The target was a cupin type-2 domain-containing protein from Paenibacillaceae.

Target sequence: MSGISAGTPFSLKNMIDIKPHRIASRPLSFEGLPGRDSAAPEWVLYAMAQDETISSETSPFAKLIHVLEGELHMLVDGSLSCLTEGTSLWVQADTWHEFAAPAGAKFLQIRL

The site took in the target's strand from R22 to P27, strand residues such as E42, V44 and Y46, and loops around K19 and from S55 to S59. The binder was a 64-residue minibinder.

Starting sequence: MIERELIFPVSPNYSVVVLEIDGKNEYYLVDRDTGEVYKLPPNAYVDFEDNVLYFDFKYLRRRR

All structures and changes in binding were computed predictions, and none was confirmed by measurement. Each variant was made from the best design so far, called the baseline, and compared with it.

## Variant 1: F8A+P9N

As a result of F8A+P9N, predicted affinity fell. The binder's first strand lost an aromatic ring and a rigid proline. Neither design could be placed reliably on the target, so contacts could not explain the drop. The start remained the baseline.

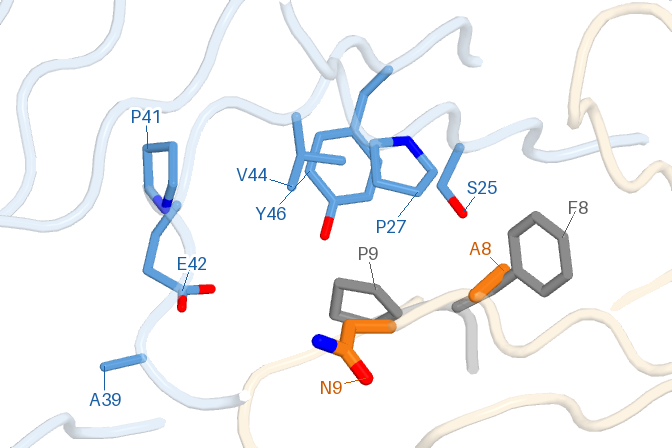
F8A and P9N near target S25, P27, E42 and Y46, with old side chains in gray, new ones in orange and target residues in blue. These views use one predicted model apiece and draw its polar contacts as dashes; the text counts only contacts that most of the models share.

## Variant 2: K58H+R64W

With K58H+R64W, the binder's modelled hold on the target was essentially unchanged. Two positive loop residues became ring-bearing ones, but neither H58 nor W64 made lasting contact with the target. The pair was not kept.

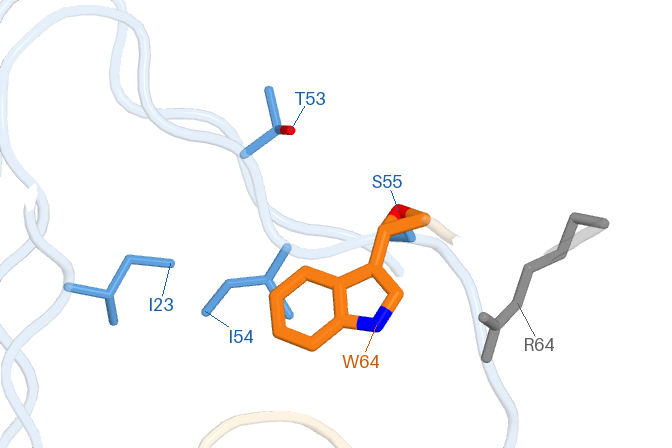
R64W near target I23, T53, I54 and S55, with the old binder laid onto the new pose.

## Variant 3: I7Q+F55Q

I7Q+F55Q was predicted to be roughly affinity-neutral. Polar glutamines replaced hydrophobic side chains in the binder's first and sixth strands. Its position on the target remained uncertain, leaving no contacts to compare, and the baseline stood.

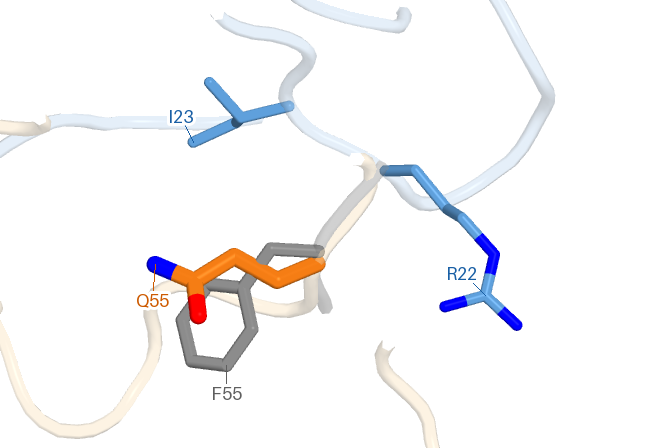
F55Q beside target R22 and I23.

## Variant 4: P12A+Y45D

Applied to the baseline, P12A+Y45D strongly favored predicted binding, and the binder now took up a well-defined position. Its A12 lay against target E57 and hydrogen-bonded to it through the backbone, while D45, in another binder loop, formed a salt bridge with target K19.

Replacing proline frees a backbone amide and relaxes a loop, and aspartate complements a lysine. Either could have driven the gain, and both mutations were carried forward.

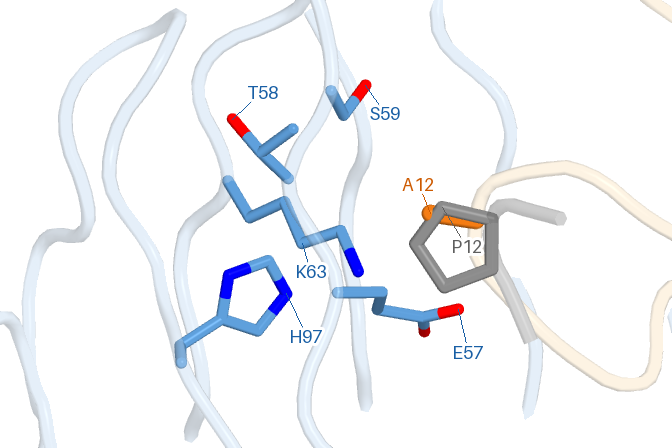
P12A with target E57, T58, S59 and K63.

## Variant 5: R32N+N51A

For this binder, R32N+N51A greatly hindered predicted binding and was dropped. Binder R32 had formed a salt bridge with target E42, despite the nearby positive charge of target R111, whereas N51 had only grazed target S25 to P27. The variant had no reliable placement. Losing the arginine's charge and reach seemed the likelier cause, though it was not tested alone.

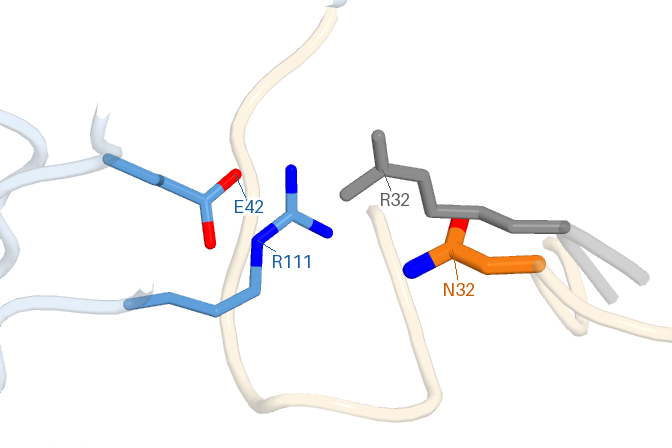
R32N near target E42 and R111, with the variant laid onto the earlier design's pose.

## Variant 6: N51E

As a result of N51E, the binder gained predicted affinity. This loop position only brushed target S25, R26 and P27, both before and after. Elsewhere, binder E49 gained a salt bridge with target K19, and V52 and F55 settled against target A24 and I23, while binder D50 and F57 lost their contacts with target R26 and I23.

Extra negative charge near a basic patch may have helped, but the benefit looked largely indirect. N51E joined the baseline.

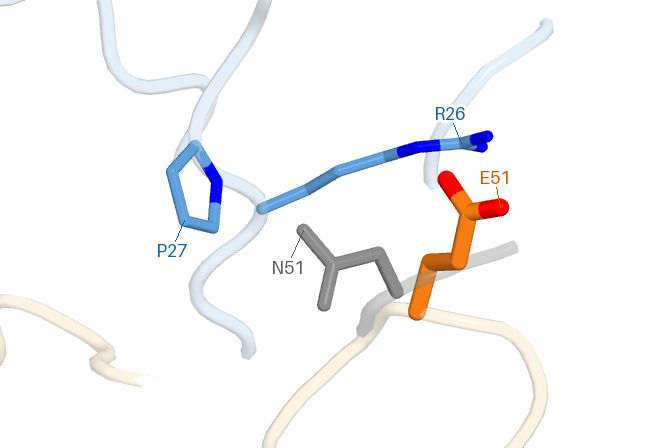
N51E beside target R26 and P27.

## Variant 7: V10I+N13H

With V10I+N13H, the modelled hold tightened, and both mutations were kept. Binder I10, like the valine, made only slight contact with target Y46. H13 retained the hydrogen bond to the backbone of target T58 but gave up the asparagine's contacts with target E57.

These local changes did not explain the gain. It may have come from a shift in overall fit, as binder D47 formed a salt bridge with target K19, R61 a backbone hydrogen bond to target S55, and R63 a packing contact with target S56.

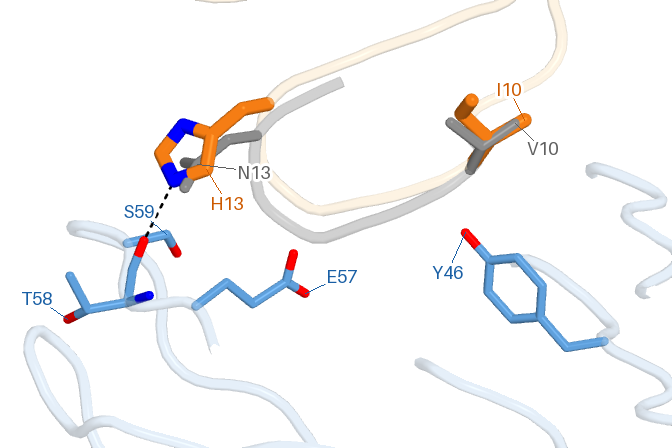
V10I and N13H with target Y46, E57, T58 and S59.

## Variant 8: E51G+F55Y

The prediction for E51G+F55Y was about affinity-neutral, so the baseline stayed. By now binder E51 had a hydrogen bond to target S2 and a salt bridge with target R26. Glycine lost these, and the bridge from binder D47 to target K19 also went. Binder Y55 preserved the backbone pairing and packing with target I23 and reached A24 as well. Either the lost polar contacts mattered little or the added packing offset them.

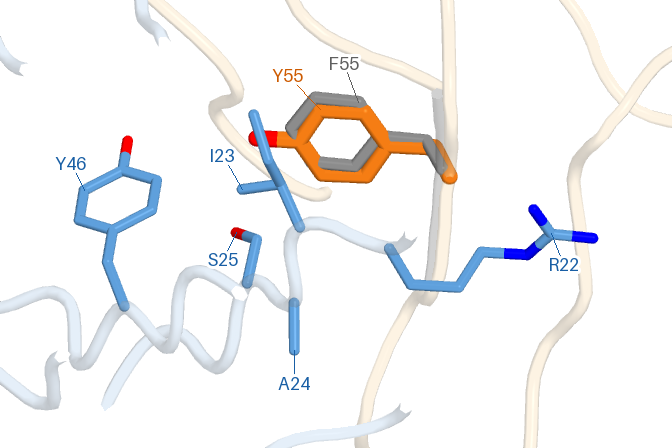
F55Y beside target R22 to S25 and Y46.

## Variant 9: S11G+F55Y

Applied to the baseline, S11G+F55Y strongly disfavored predicted binding and was set aside. Binder Y55 behaved as before, and position 11 touched the target only lightly with either residue. Binder F57 gained packing against target I23, but D47 and E51 lost their bridges to target K19 and R26, and V52 left target A24.

Since F55Y had been tolerated alongside E51G, suspicion fell on S11G. Glycine may have made the loop facing target E57 too flexible.

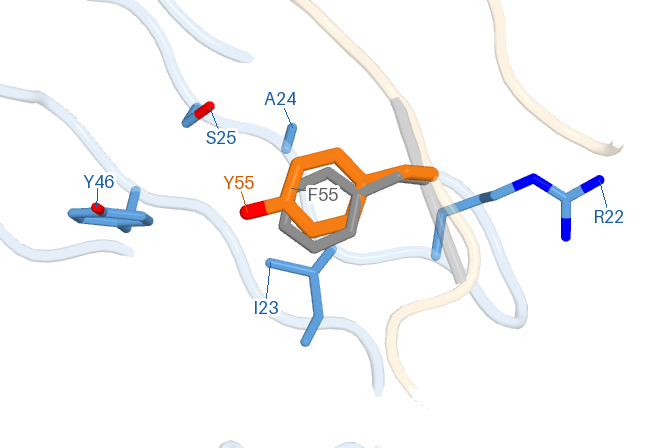
F55Y with target I23, A24, S25 and Y46.

## Variant 10: R4W+D45Q

For this binder, R4W+D45Q was expected to hinder binding severely, and it was not kept. Position 4 had no lasting target contact as either residue. Binder D45, which in this baseline paired with target R22, became a neutral glutamine with no steady partner. The binder's bridges to target K19 and R26 also disappeared, despite new contacts such as A12 against target S59. The missing charge was the more plausible cause, although W4 could have disturbed the binder's first strand.

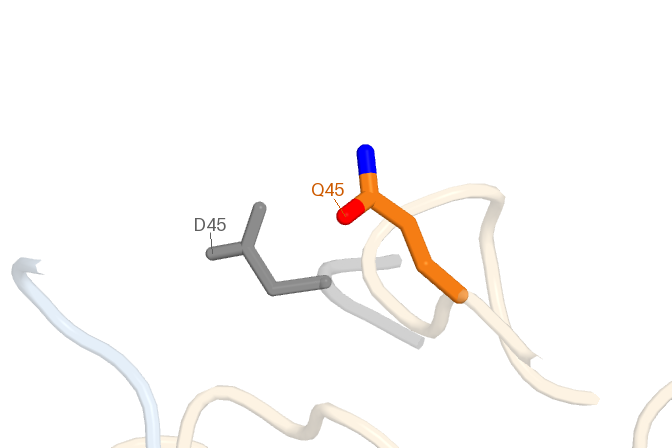
D45Q with the old binder laid onto the new pose and no target residue close enough to draw.

## Variant 11: R32Q+Y54F

As a result of R32Q+Y54F, much predicted affinity was lost, and the baseline stood. Binder Q32 merely grazed target A39, where arginine had bridged to target E42. Binder F54 still lay against target K19 and A24 but, lacking the hydroxyl, no longer met R22. Binder P9 also shifted from target E42 to P41. The result echoed variant 5 in suggesting a need for positive charge at position 32, again with a second mutation clouding the comparison.

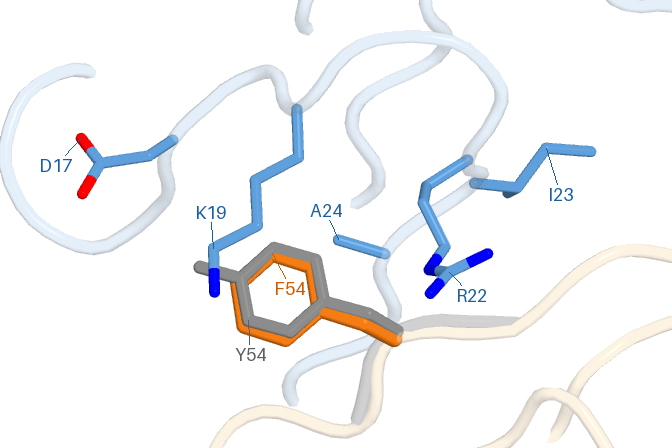
Y54F among target D17, K19, R22 and A24.

## Variant 12: D50Q+K58Y

With D50Q+K58Y, the computed hold loosened sharply, and neither mutation was retained. Binder Q50 gained a backbone hydrogen bond to target R26, and Y58 lost only the lysine's faint contact with target E52. The larger changes lay elsewhere: binder F57 moved against target I23, T53 and I54, while D45, D47 and E51 lost their salt bridges. Removing the charges may have shifted the binder away from the target's basic patch.

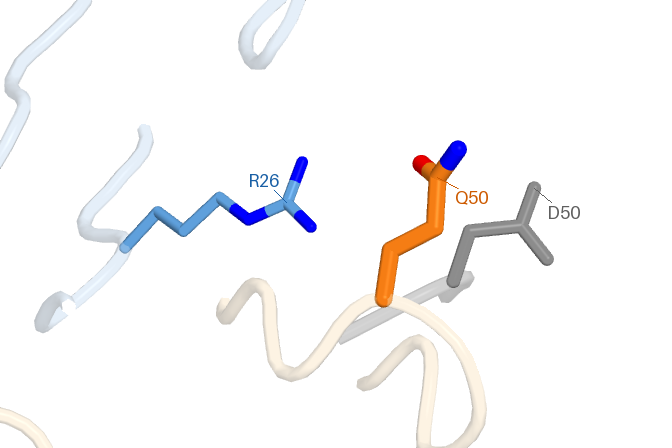
D50Q beside target R26.

## Variant 13: R62E

R62E was predicted to be affinity-reducing and was discarded. Binder R62 had only skimmed target S55 and S56, and glutamate made no steady contact. Neighboring R63 lost its packing against target S56 and W96, and D47 its bridge to target K19, although binder S11 and H13 gained hydrogen bonds to target E57. The charge reversal may have displaced the binder's tail from a target loop that already carried an acid.

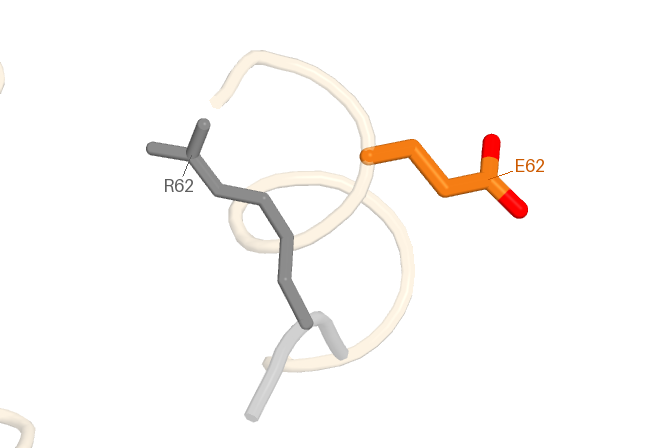
R62E with the old binder laid onto the new pose and no target residue within drawing range.

## Variant 14: F8W

Applied to the baseline, F8W heavily disfavored modelled binding. Binder F8 had rested against target P27, a typical pairing of an aromatic ring with proline. With tryptophan, the binder could no longer be placed reliably, suggesting that the larger ring did not fit. F8 was retained.

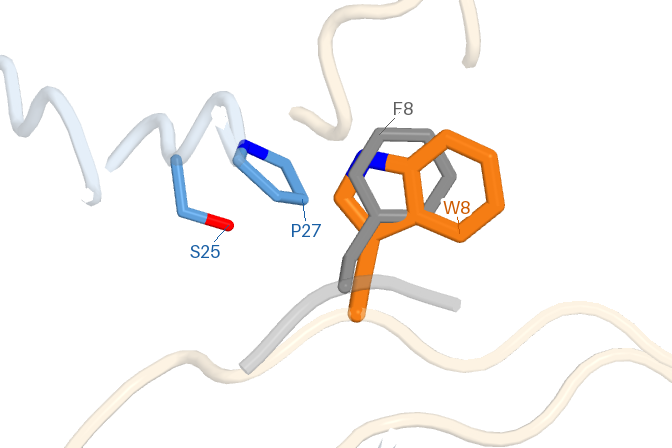
F8W near target S25 and P27.

## Variant 15: D45W

For this binder, D45W greatly hindered predicted binding, so D45 stayed. The salt bridge with target R22 gave way to a glancing contact. Binder D56 took over the pairing with R22, but P9 and R32 both lost contact with target E42. Together with variant 10, this suggested that position 45 needed a negative charge, which neither a neutral amide nor a large ring supplied.

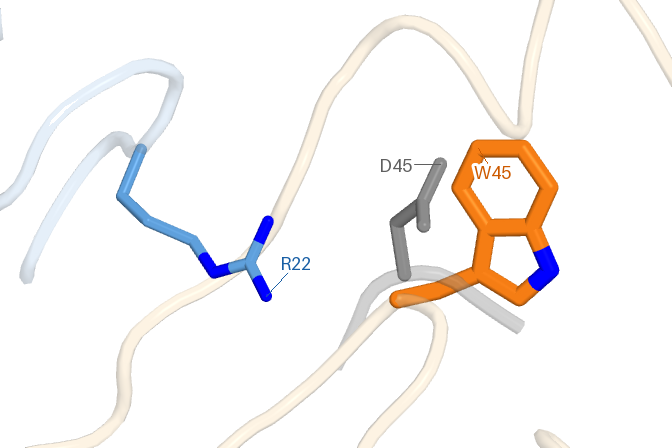
D45W beside target R22.

## Variant 16: I10L+R64N

As a result of I10L+R64N, predicted affinity declined, and the pair was not kept. Binder L10 still touched the target only lightly, while N64 lost the backbone pairing with target T58. Binder H13 also lost its bond to T58, and P9 came away from target P27 and E42. Either a looser tail or a differently branched side chain at position 10 could have been responsible.

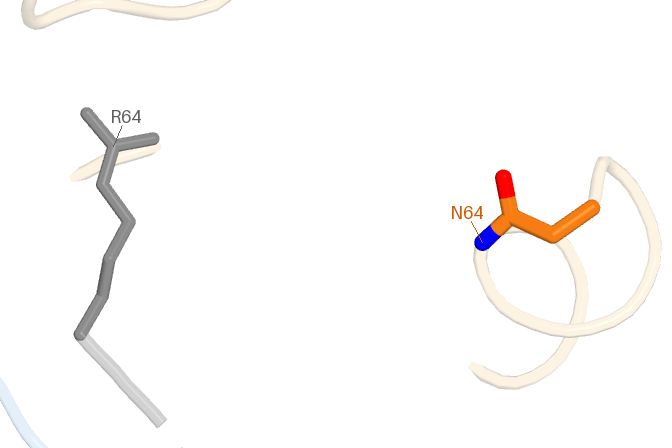
R64N with the old binder laid onto the new pose and no target residue near enough to show.

## The best design and what the target favored

The best design was variant 7, which carried V10I+P12A+N13H+Y45D+N51E and was predicted to bind far better than the start.

Final sequence: MIERELIFPISAHYSVVVLEIDGKNEYYLVDRDTGEVYKLPPNADVDFEDEVLYFDFKYLRRRR

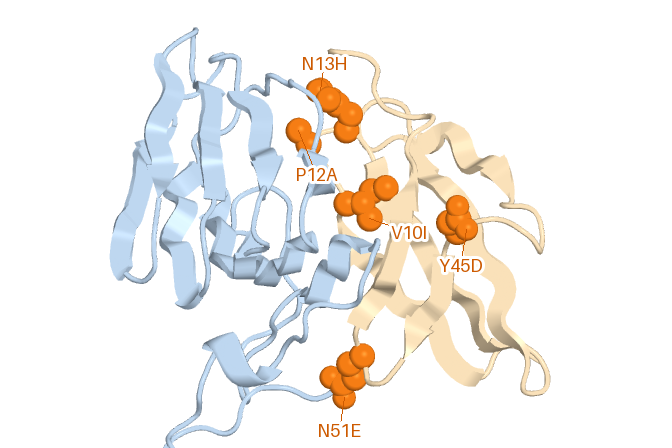
The whole final complex, with the target in pale blue, the binder in pale orange and side chains that differ from the start as orange spheres.

The predictions favored a binder that paired a strand with the target's own. Binder L53 and F55 made backbone hydrogen bonds with target S25 and I23, and V52 and Y54 packed around target A24. On the first strand, binder F8 and P9 covered target P27, with phenylalanine preferred to tryptophan at position 8.

Around this core, the models favored complementary charges: an acid at binder position 45 for target R22 and, less directly shown, arginine at 32 for target E42. Binder D47 and E51 added bridges to target K19 and R26, though one variant lost these at no clear cost. Along the target's S55 to T58 loop, the favored arrangement used binder A12 and H13 and an arginine-rich tail from R61 to R64.

The predictions argued against extra bulk at binder position 8, loss of the acid at 45 and an acid at 62. On the weaker evidence of paired mutations, they also argued against glycine at 11 and removal of the charges at 32, 50 and 58. Even binder residues that scarcely met the target appeared to affect how the rest of the interface fitted.